Swapping side chains on a minibinder for a hemerythrin domain

The starting design is an 83-residue minibinder modelled against the helical surface of a hemerythrin domain-containing protein from an unclassified Ammoniphilus. All structures and binding effects here are computed rather than measured, and they could be mistaken.

Target: MGKREGTMNITDSFALFLEQHEQIKATAKEAQLALERIKSTGNVEGYQEVLDKLVKLKAELMEHSRQEEEVIVPLVEKMYHSPEMAHYVEDEHVQMEEDLLAIKKQLRMHISEEREQLDEEVFVKTKRFLTQTVTHIFEEESGLFPMLRGYLLQMEK

Starting binder: QNYFFIQLRLERDDDGNLVAKALIPSMNSKDIVKLKFEIKSIDDDTILEIAKTIHEVLRDVLGTDVSLDEVVKRVKKVFKFYQ

This is the structural model for those sequences.
Amino acid sequence: MGKREGTMNITDSFALFLEQHEQIKATAKEAQLALERIKSTGNVEGYQEVLDKLVKLKAELMEHSRQEEEVIVPLVEKMYHSPEMAHYVEDEHVQMEEDLLAIKKQLRMHISEEREQLDEEVFVKTKRFLTQTVTHIFEEESGLFPMLRGYLLQMEK
Amino acid sequence: QNYFFIQLRLERDDDGNLVAKALIPSMNSKDIVKLKFEIKSIDDDTILEIAKTIHEVLRDVLGTDVSLDEVVKRVKKVFKFYQ
Repeated sequence: MGKREGTMNITDSFALFLEQHEQIKATAKEAQLALERIKSTGNVEGYQEVLDKLVKLKAELMEHSRQEEEVIVPLVEKMYHSPEMAHYVEDEHVQMEEDLLAIKKQLRMHISEEREQLDEEVFVKTKRFLTQTVTHIFEEESGLFPMLRGYLLQMEK
Repeated sequence: QNYFFIQLRLERDDDGNLVAKALIPSMNSKDIVKLKFEIKSIDDDTILEIAKTIHEVLRDVLGTDVSLDEVVKRVKKVFKFYQ
């Protein structure tokens, strides 16, 4: 089985990741707005709306993270001469997935128990997760990706 | 323009204190520099002090040629996501 069949070149991969980042940021923003509406209005029927956005976000993040790791982890390992740095990148994505799964579970419990109020802990965790998702994307776009692209250009000389 | 990569997080610890954590990988060594800052509030003086420390690491330990102003801009931008 040829590993290169259907594989995008590295330049096309970064363009794809930027497009995926825009979609993820848009879904995260929708989730943030839905979360704030629950808090500002006290309308707990909005739990399902937040949950729906997080389900969508999970699918987007999982697809993106696997594709990004396939391209980026080997490059990060080479550029930094460090498998530890490569593991650190992967660990960030694992932590994001674990946090998201925990939040979804808590929201499903609120819905099934017909709770009148969103627990402050759940609100804070959800808001922090959404903020860290956007921050993670920013750090990739402002630092990691430009450095990797510069590294690749030097390799081609 | 000199690019640099850091990971910067703003969290609350178990006591509710605001904590900033930075991870700064090095192309010159295998080490990842990890910094932790206890913060009373997000203000310009605090941002500057964090940026100065990060800048010092980037320059003195890792050899990265980036200006303090660029590091200040990066820290401000990250902290805006939490505000």

The binder's loop residues Y3, F5, P25, M27 and I32 cover a largely nonpolar patch that includes target Y80, M85, L144, P146 and M147. From the binder's strands, L23 leans on target Y88, Q7 hydrogen-bonds to Y88 and E92, and R9 forms a salt bridge with E92. Its second helix lays R74, K77, V78, F81 and Y82 along the target helix running from T131 through F138 to S142. Each step makes swaps in the running best, initially this design, and is compared with it.

The first step is F5W+I6F+L23V+K30E, and the computed result is essentially unaltered binding. In the binder's opening loop, W5 keeps the phenylalanine's contacts with target M85, E139, G143 and L144 and also reaches Y80. F6 only grazes target E139, the smaller V23 still meets Y88, and E30 stays at the fringe. The site seems to have room for a larger ring at position 5, though gains and losses could be cancelling. The swaps are not kept.

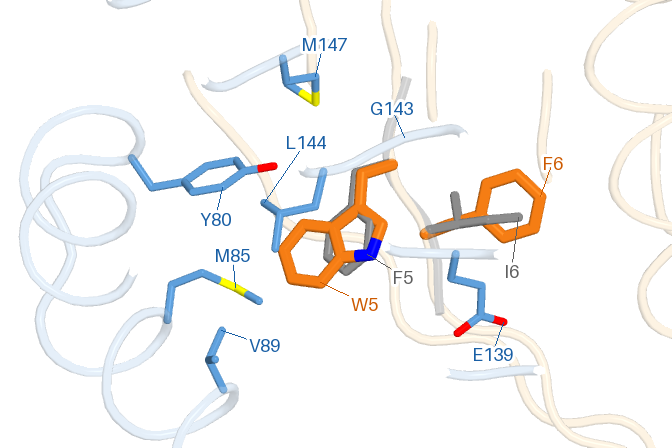
F5W and I6F near target Y80, M85, E139 and L144, with old side chains in gray, new ones in orange and target residues in blue. These views use one predicted model apiece and draw its polar contacts as dashes; only those that persist from model to model count as bonds in the text.

After D15K, the binder is predicted to hold the target about as tightly as the running best does. This reverses a charge in a loop that has no lasting contact with the target either way. Elsewhere, binder K34 gains a salt bridge to target E84 while binder L23 loses Y88. The starting design stays.

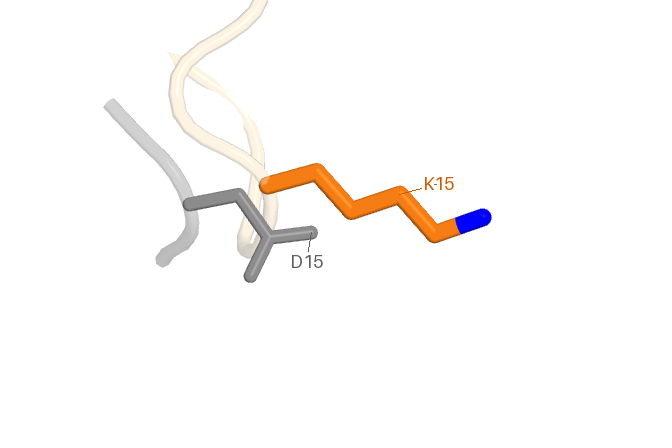
D15K, with no target residue near enough to draw.

If I had to sum up the prediction for D31R in a word, it'd be worse. This is another loop charge reversal, and neither aspartate nor arginine steadily touches the target. The contacts do not explain the loss, and the swap is dropped.

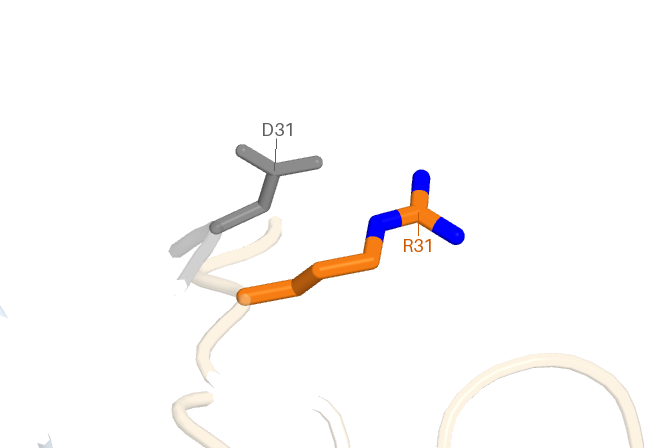
D31R, with the old binder laid onto the new pose and no target residue close enough to show.

When you put Y3W+R9L+P25V+M27I into the binder, predicted affinity falls sharply. The variant cannot be placed reliably on the target, so only the old contacts can guide us. Y3, P25 and M27 all lay on the nonpolar patch, and R9 paired with target E92, which an uncharged leucine cannot do. Any of these changes could be responsible, and all are discarded.

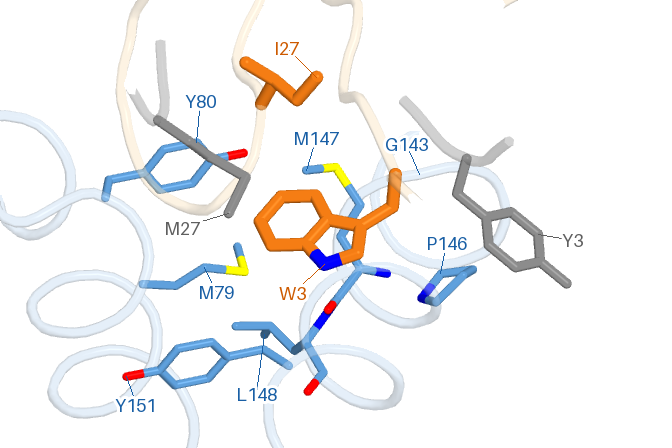
Y3W and M27I, laid onto the earlier design's pose, near target M79, Y80, P146 and M147.

Computed for E11Q+L23Y+S26G+F81Y: much weaker binding, with no trustworthy placement of the binder. E11 and S26 were peripheral, whereas L23 met target Y88 and F81 rested against V134, T135 and F138. Tyrosine adds bulk at position 23 and brings a hydroxyl to a mostly nonpolar contact at 81. Either might be a poor fit, but the step cannot separate them, and nothing is kept.

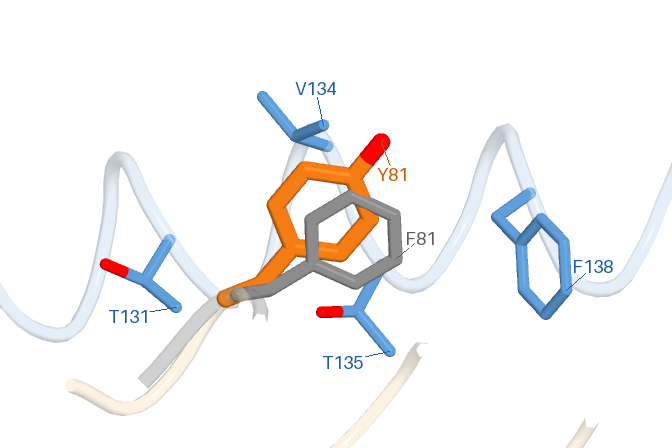
F81Y beside target T131, V134, T135 and F138.

After P25V+V78Y+F81Y+Y82S, the binder is expected to hold on far more loosely than the running best does. In the loop, V25 retains target Y80 and M85 and adds M147. On the second helix, Y78 meets target T135 instead of F138, Y81 loses T135, and the short S82 only brushes T131, where the tyrosine used to rest. Binder M27 also loses target Y80. New contacts from binder Y3 and F5 apparently do not compensate, perhaps because the helix fits less well. The starting design remains the running best.

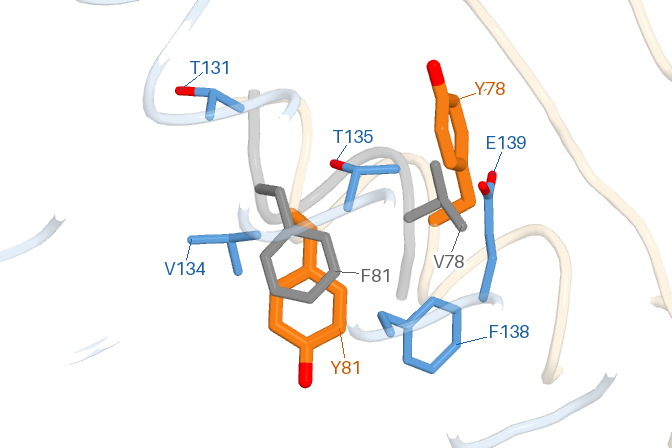
F81Y and V78Y against target T131, V134, T135 and F138.

In a word, the forecast for K21R+M27P+K30P+D44E is better. R21 and E44, like the residues they replace, stay clear of the target. P27 preserves the methionine's contacts with target M79, Y80 and M147. Where K30 merely skimmed the surface, P30 makes a backbone hydrogen bond to target S82, and binder K34 pairs with target E84.

Proline restricts the backbone, so these two may hold the loop in a shape suited to binding, although no swap is tested alone. The K34 bridge also appeared with D15K without a predicted gain, so it is probably not the whole explanation. All four swaps are carried forward. In this new running best, F5 touches target Y88 in place of M85, and R9 pairs with both E92 and E139.

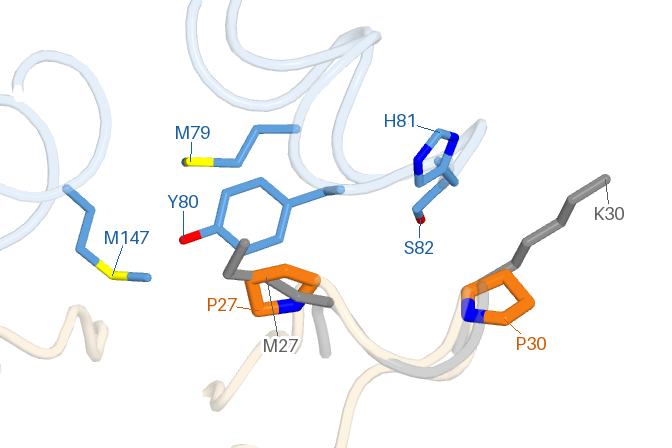
M27P and K30P alongside target M79, Y80, H81, S82 and M147.

Put F4G+R9L+P27D+K77S into the binder, and modelled affinity drops steeply. No dependable complex emerges. L9 cannot make the arginine's salt bridges, D27 brings a charge to the position facing target M79, Y80 and M147, and S77 has little of the length that let lysine lie against F138. G4 may also slacken the opening loop. R9L has now appeared in two large predicted losses, but only in company. The set is dropped.

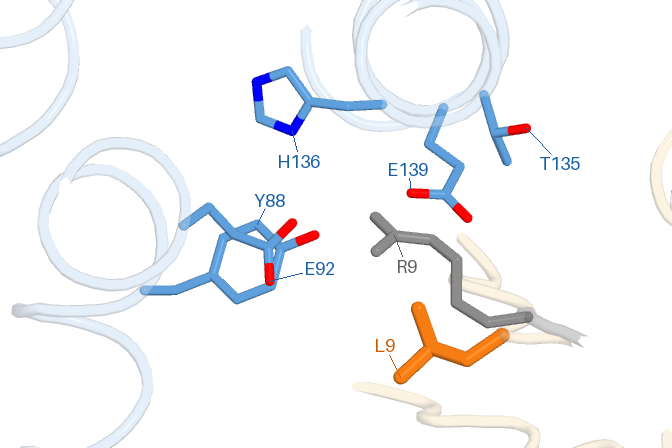
R9L, laid onto the earlier design's pose, near target Y88, E92 and E139.

The calculation for F4S+F5V+K34R+R74K gives far weaker binding, and the binder's position is again uncertain. F4 was marginal to the interface, but F5 sat among target Y88, E139, G143 and L144, a space valine would probably underfill. The other swaps conserve charge while changing shape: K34 paired with target E84, and R74 lay on F138 and hydrogen-bonded to the backbone of S142. The cause cannot be pinned on one swap, and none is kept.

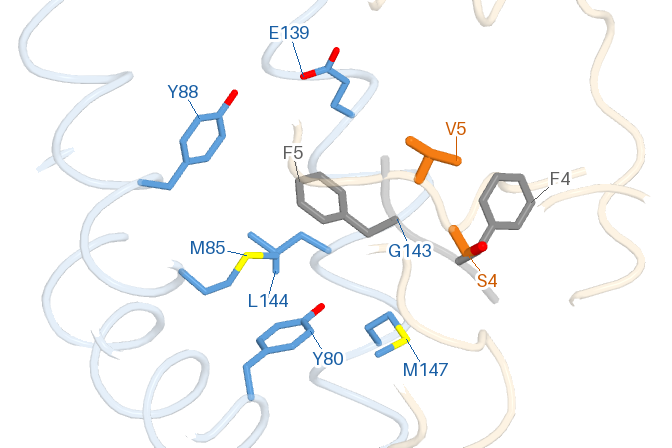
F5V and F4S near target Y88, E139, G143, L144 and M147.

With L10V, the binder is predicted to grip more loosely than the running best does. Neither residue makes a persistent target contact from this spot on the first strand. The smaller side chain might support the binder's own fold less well, just beside R9, but the contacts give no answer. L10 stays.

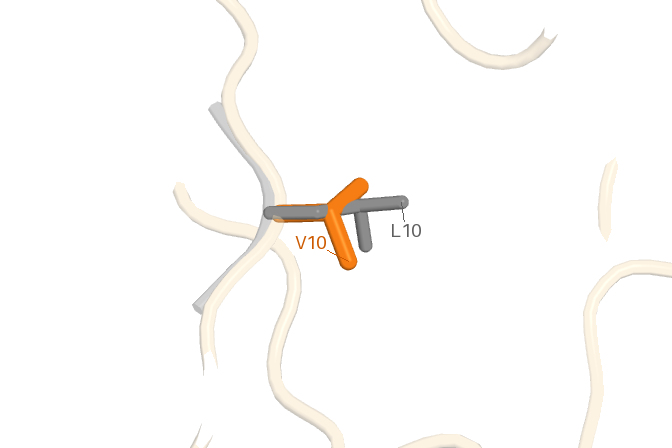
L10V, with no target residue within drawing range.

My summary of the prediction for F5M would be much worse. Methionine keeps target G143 and L144 and picks up M85, but loses Y88 and E139, while binder Q7 now leans on Y88. Since this swap is made alone, it suggests that being hydrophobic is not enough here. A flexible chain seems a poor substitute for a broad, flat ring, especially against a glycine, which leaves the target's backbone exposed. F5 stays.

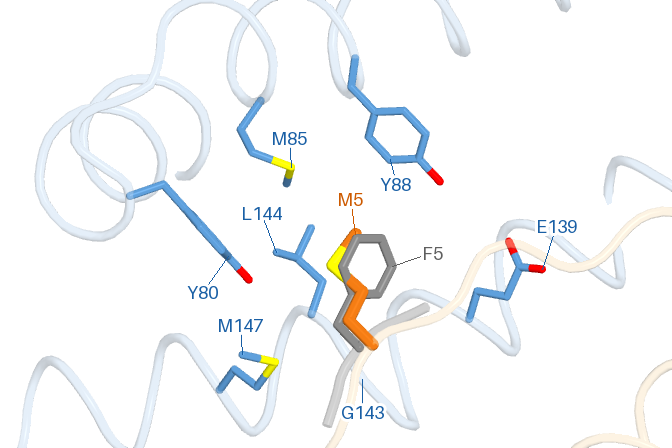
F5M among target M85, Y88, E139, G143 and L144.

When you put F5H into the binder, predicted affinity falls. Histidine holds target E139, G143 and L144 and adds a hydrogen bond to the backbone of L144, but loses Y88. The cost is smaller than with methionine, which fits a preference for a ring, as does the earlier tolerance of tryptophan in a group. A small polar ring probably gives up more in nonpolar burial than its hydrogen bond returns. The swap is dropped.

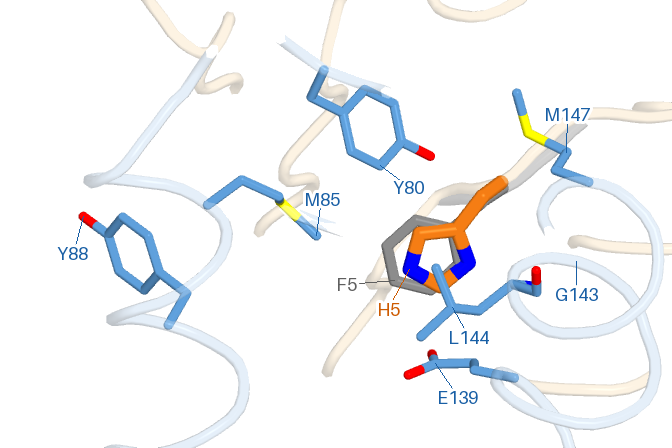
F5H among target Y88, E139, G143 and L144.

Computed for Y82Q: weaker binding to the target. Near the end of the second helix, the tyrosine lay against target T131. Glutamine shifts to T135, which binder F81 in turn loses, and a gained contact between binder Q7 and target Y88 does not make up the difference. The ring probably covers this edge better and helps seat its neighbor, so Y82 is retained.

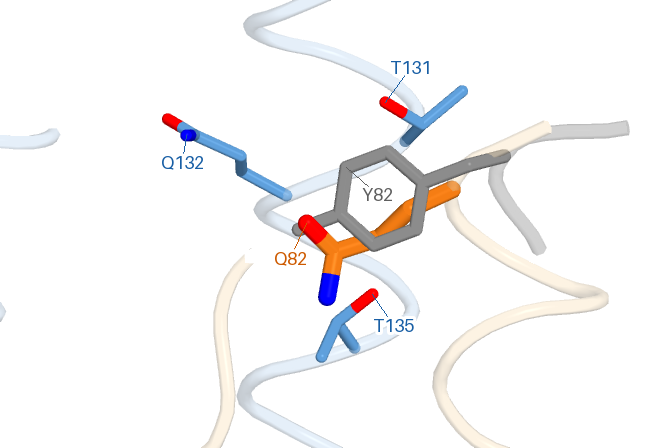
Y82Q next to target T131, Q132 and T135.

After F4Y+F5M+S26G+F81L, the modelled hold is far looser than that of the running best, and no convincing bound arrangement is found. F4 and S26 only skirted the target, but the other swaps remove the rings that met target L144 and F138. F5M was already very costly alone and may be enough to account for this, so little can be concluded about L81. The set is discarded.

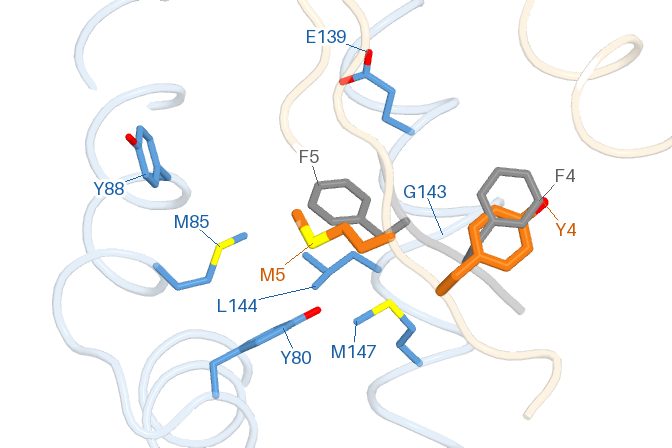
F5M and F4Y near target Y88, E139, G143, L144 and M147.

If I had to give the prediction for Y3V one word, it'd be better. The tyrosine in the opening loop rested on target P146, while valine touches both P146 and M147. A compact, branched, nonpolar side chain seems to settle more closely against this pair. The gain comes even though a backbone hydrogen bond between binder L8 and target E139 disappears. Y3V joins the running best.

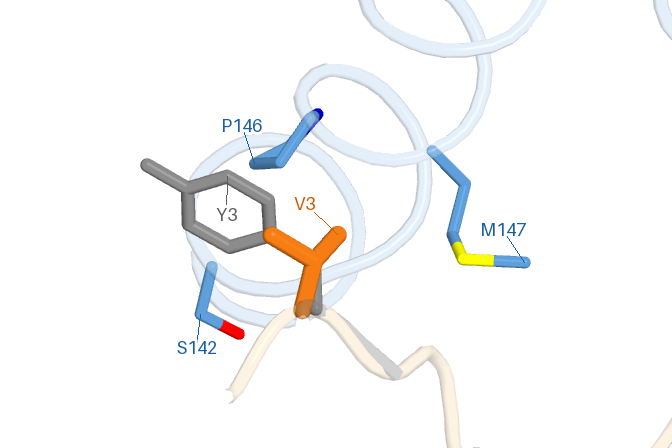
Y3V beside target S142, P146 and M147.

With V3G+P25F+I32P+F81D in the binder, expected affinity falls a long way. G3 loses target P146 and hardly reaches M147. F25 and P32 both keep M85 and pick up Y88, giving up Y80 and E84 respectively, and binder Q7 loses its hydrogen bond to target Y88. D81 makes a backbone hydrogen bond to target T131 but abandons V134, T135 and F138. Lost nonpolar contact is a plausible cause, though its share among the swaps is unknown, and they are not kept.

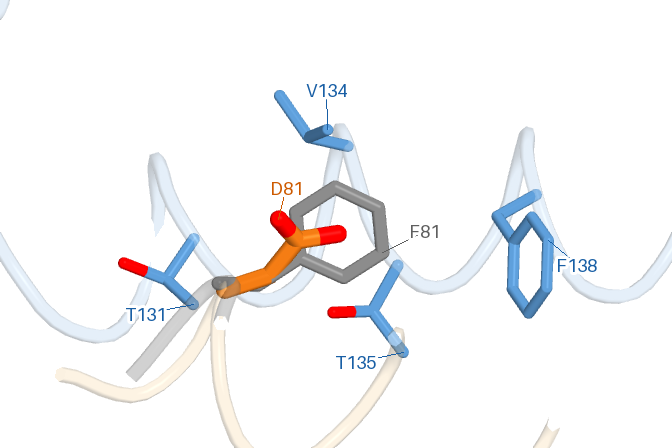
F81D facing target T131, V134, T135 and F138.

The best design overall carries Y3V+K21R+M27P+K30P+D44E. It is predicted to bind more tightly than the start, and its interface is modelled with confidence.

Final binder: QNVFFIQLRLERDDDGNLVARALIPSPNSPDIVKLKFEIKSIDEDTILEIAKTIHEVLRDVLGTDVSLDEVVKRVKKVFKFYQ

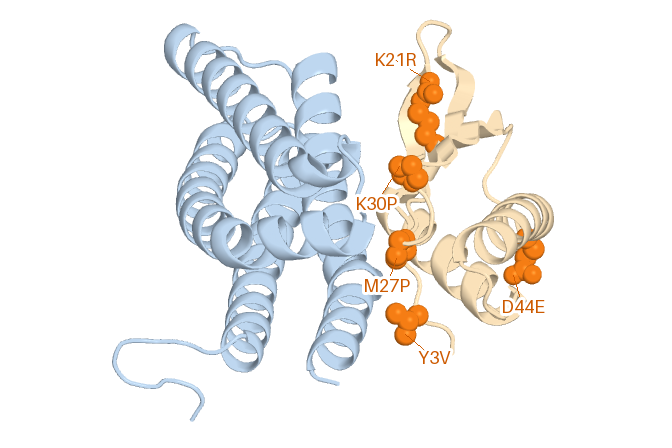
The whole final complex, with the target in pale blue, the binder in pale orange and the side chains that differ from the start as orange spheres.

For this target, the predictions favor a close fit to the nonpolar patch. Binder position 5 suits a large aromatic ring against target Y88, E139, G143 and L144, and position 3 suits a compact hydrophobe against P146 and M147. Binder P25, P27 and I32 cover the area around target Y80 and M85, and P30 hydrogen-bonds through its backbone to S82. The prolines at 27 and 30 are supported only as part of a group.

On the second helix, the predictions favor tyrosine over glutamine at position 82, facing target T131. The best design also keeps R74, K77, V78 and F81 around target F138, and every variant that changes F81 is predicted to be far worse, although always with other swaps. Its polar partners are Q7 for target Y88 and E92, R9 for E92 and E139, and K34 for E84, none tested alone.

The predictions argue against a flexible chain or small polar ring at position 5 and, less directly, against removing the charge at 9 or stripping side chains from the nonpolar contacts. They also discourage treating an extra hydrogen bond as a sure gain, or assuming that positions off the interface, such as 10 and 31, are free to change.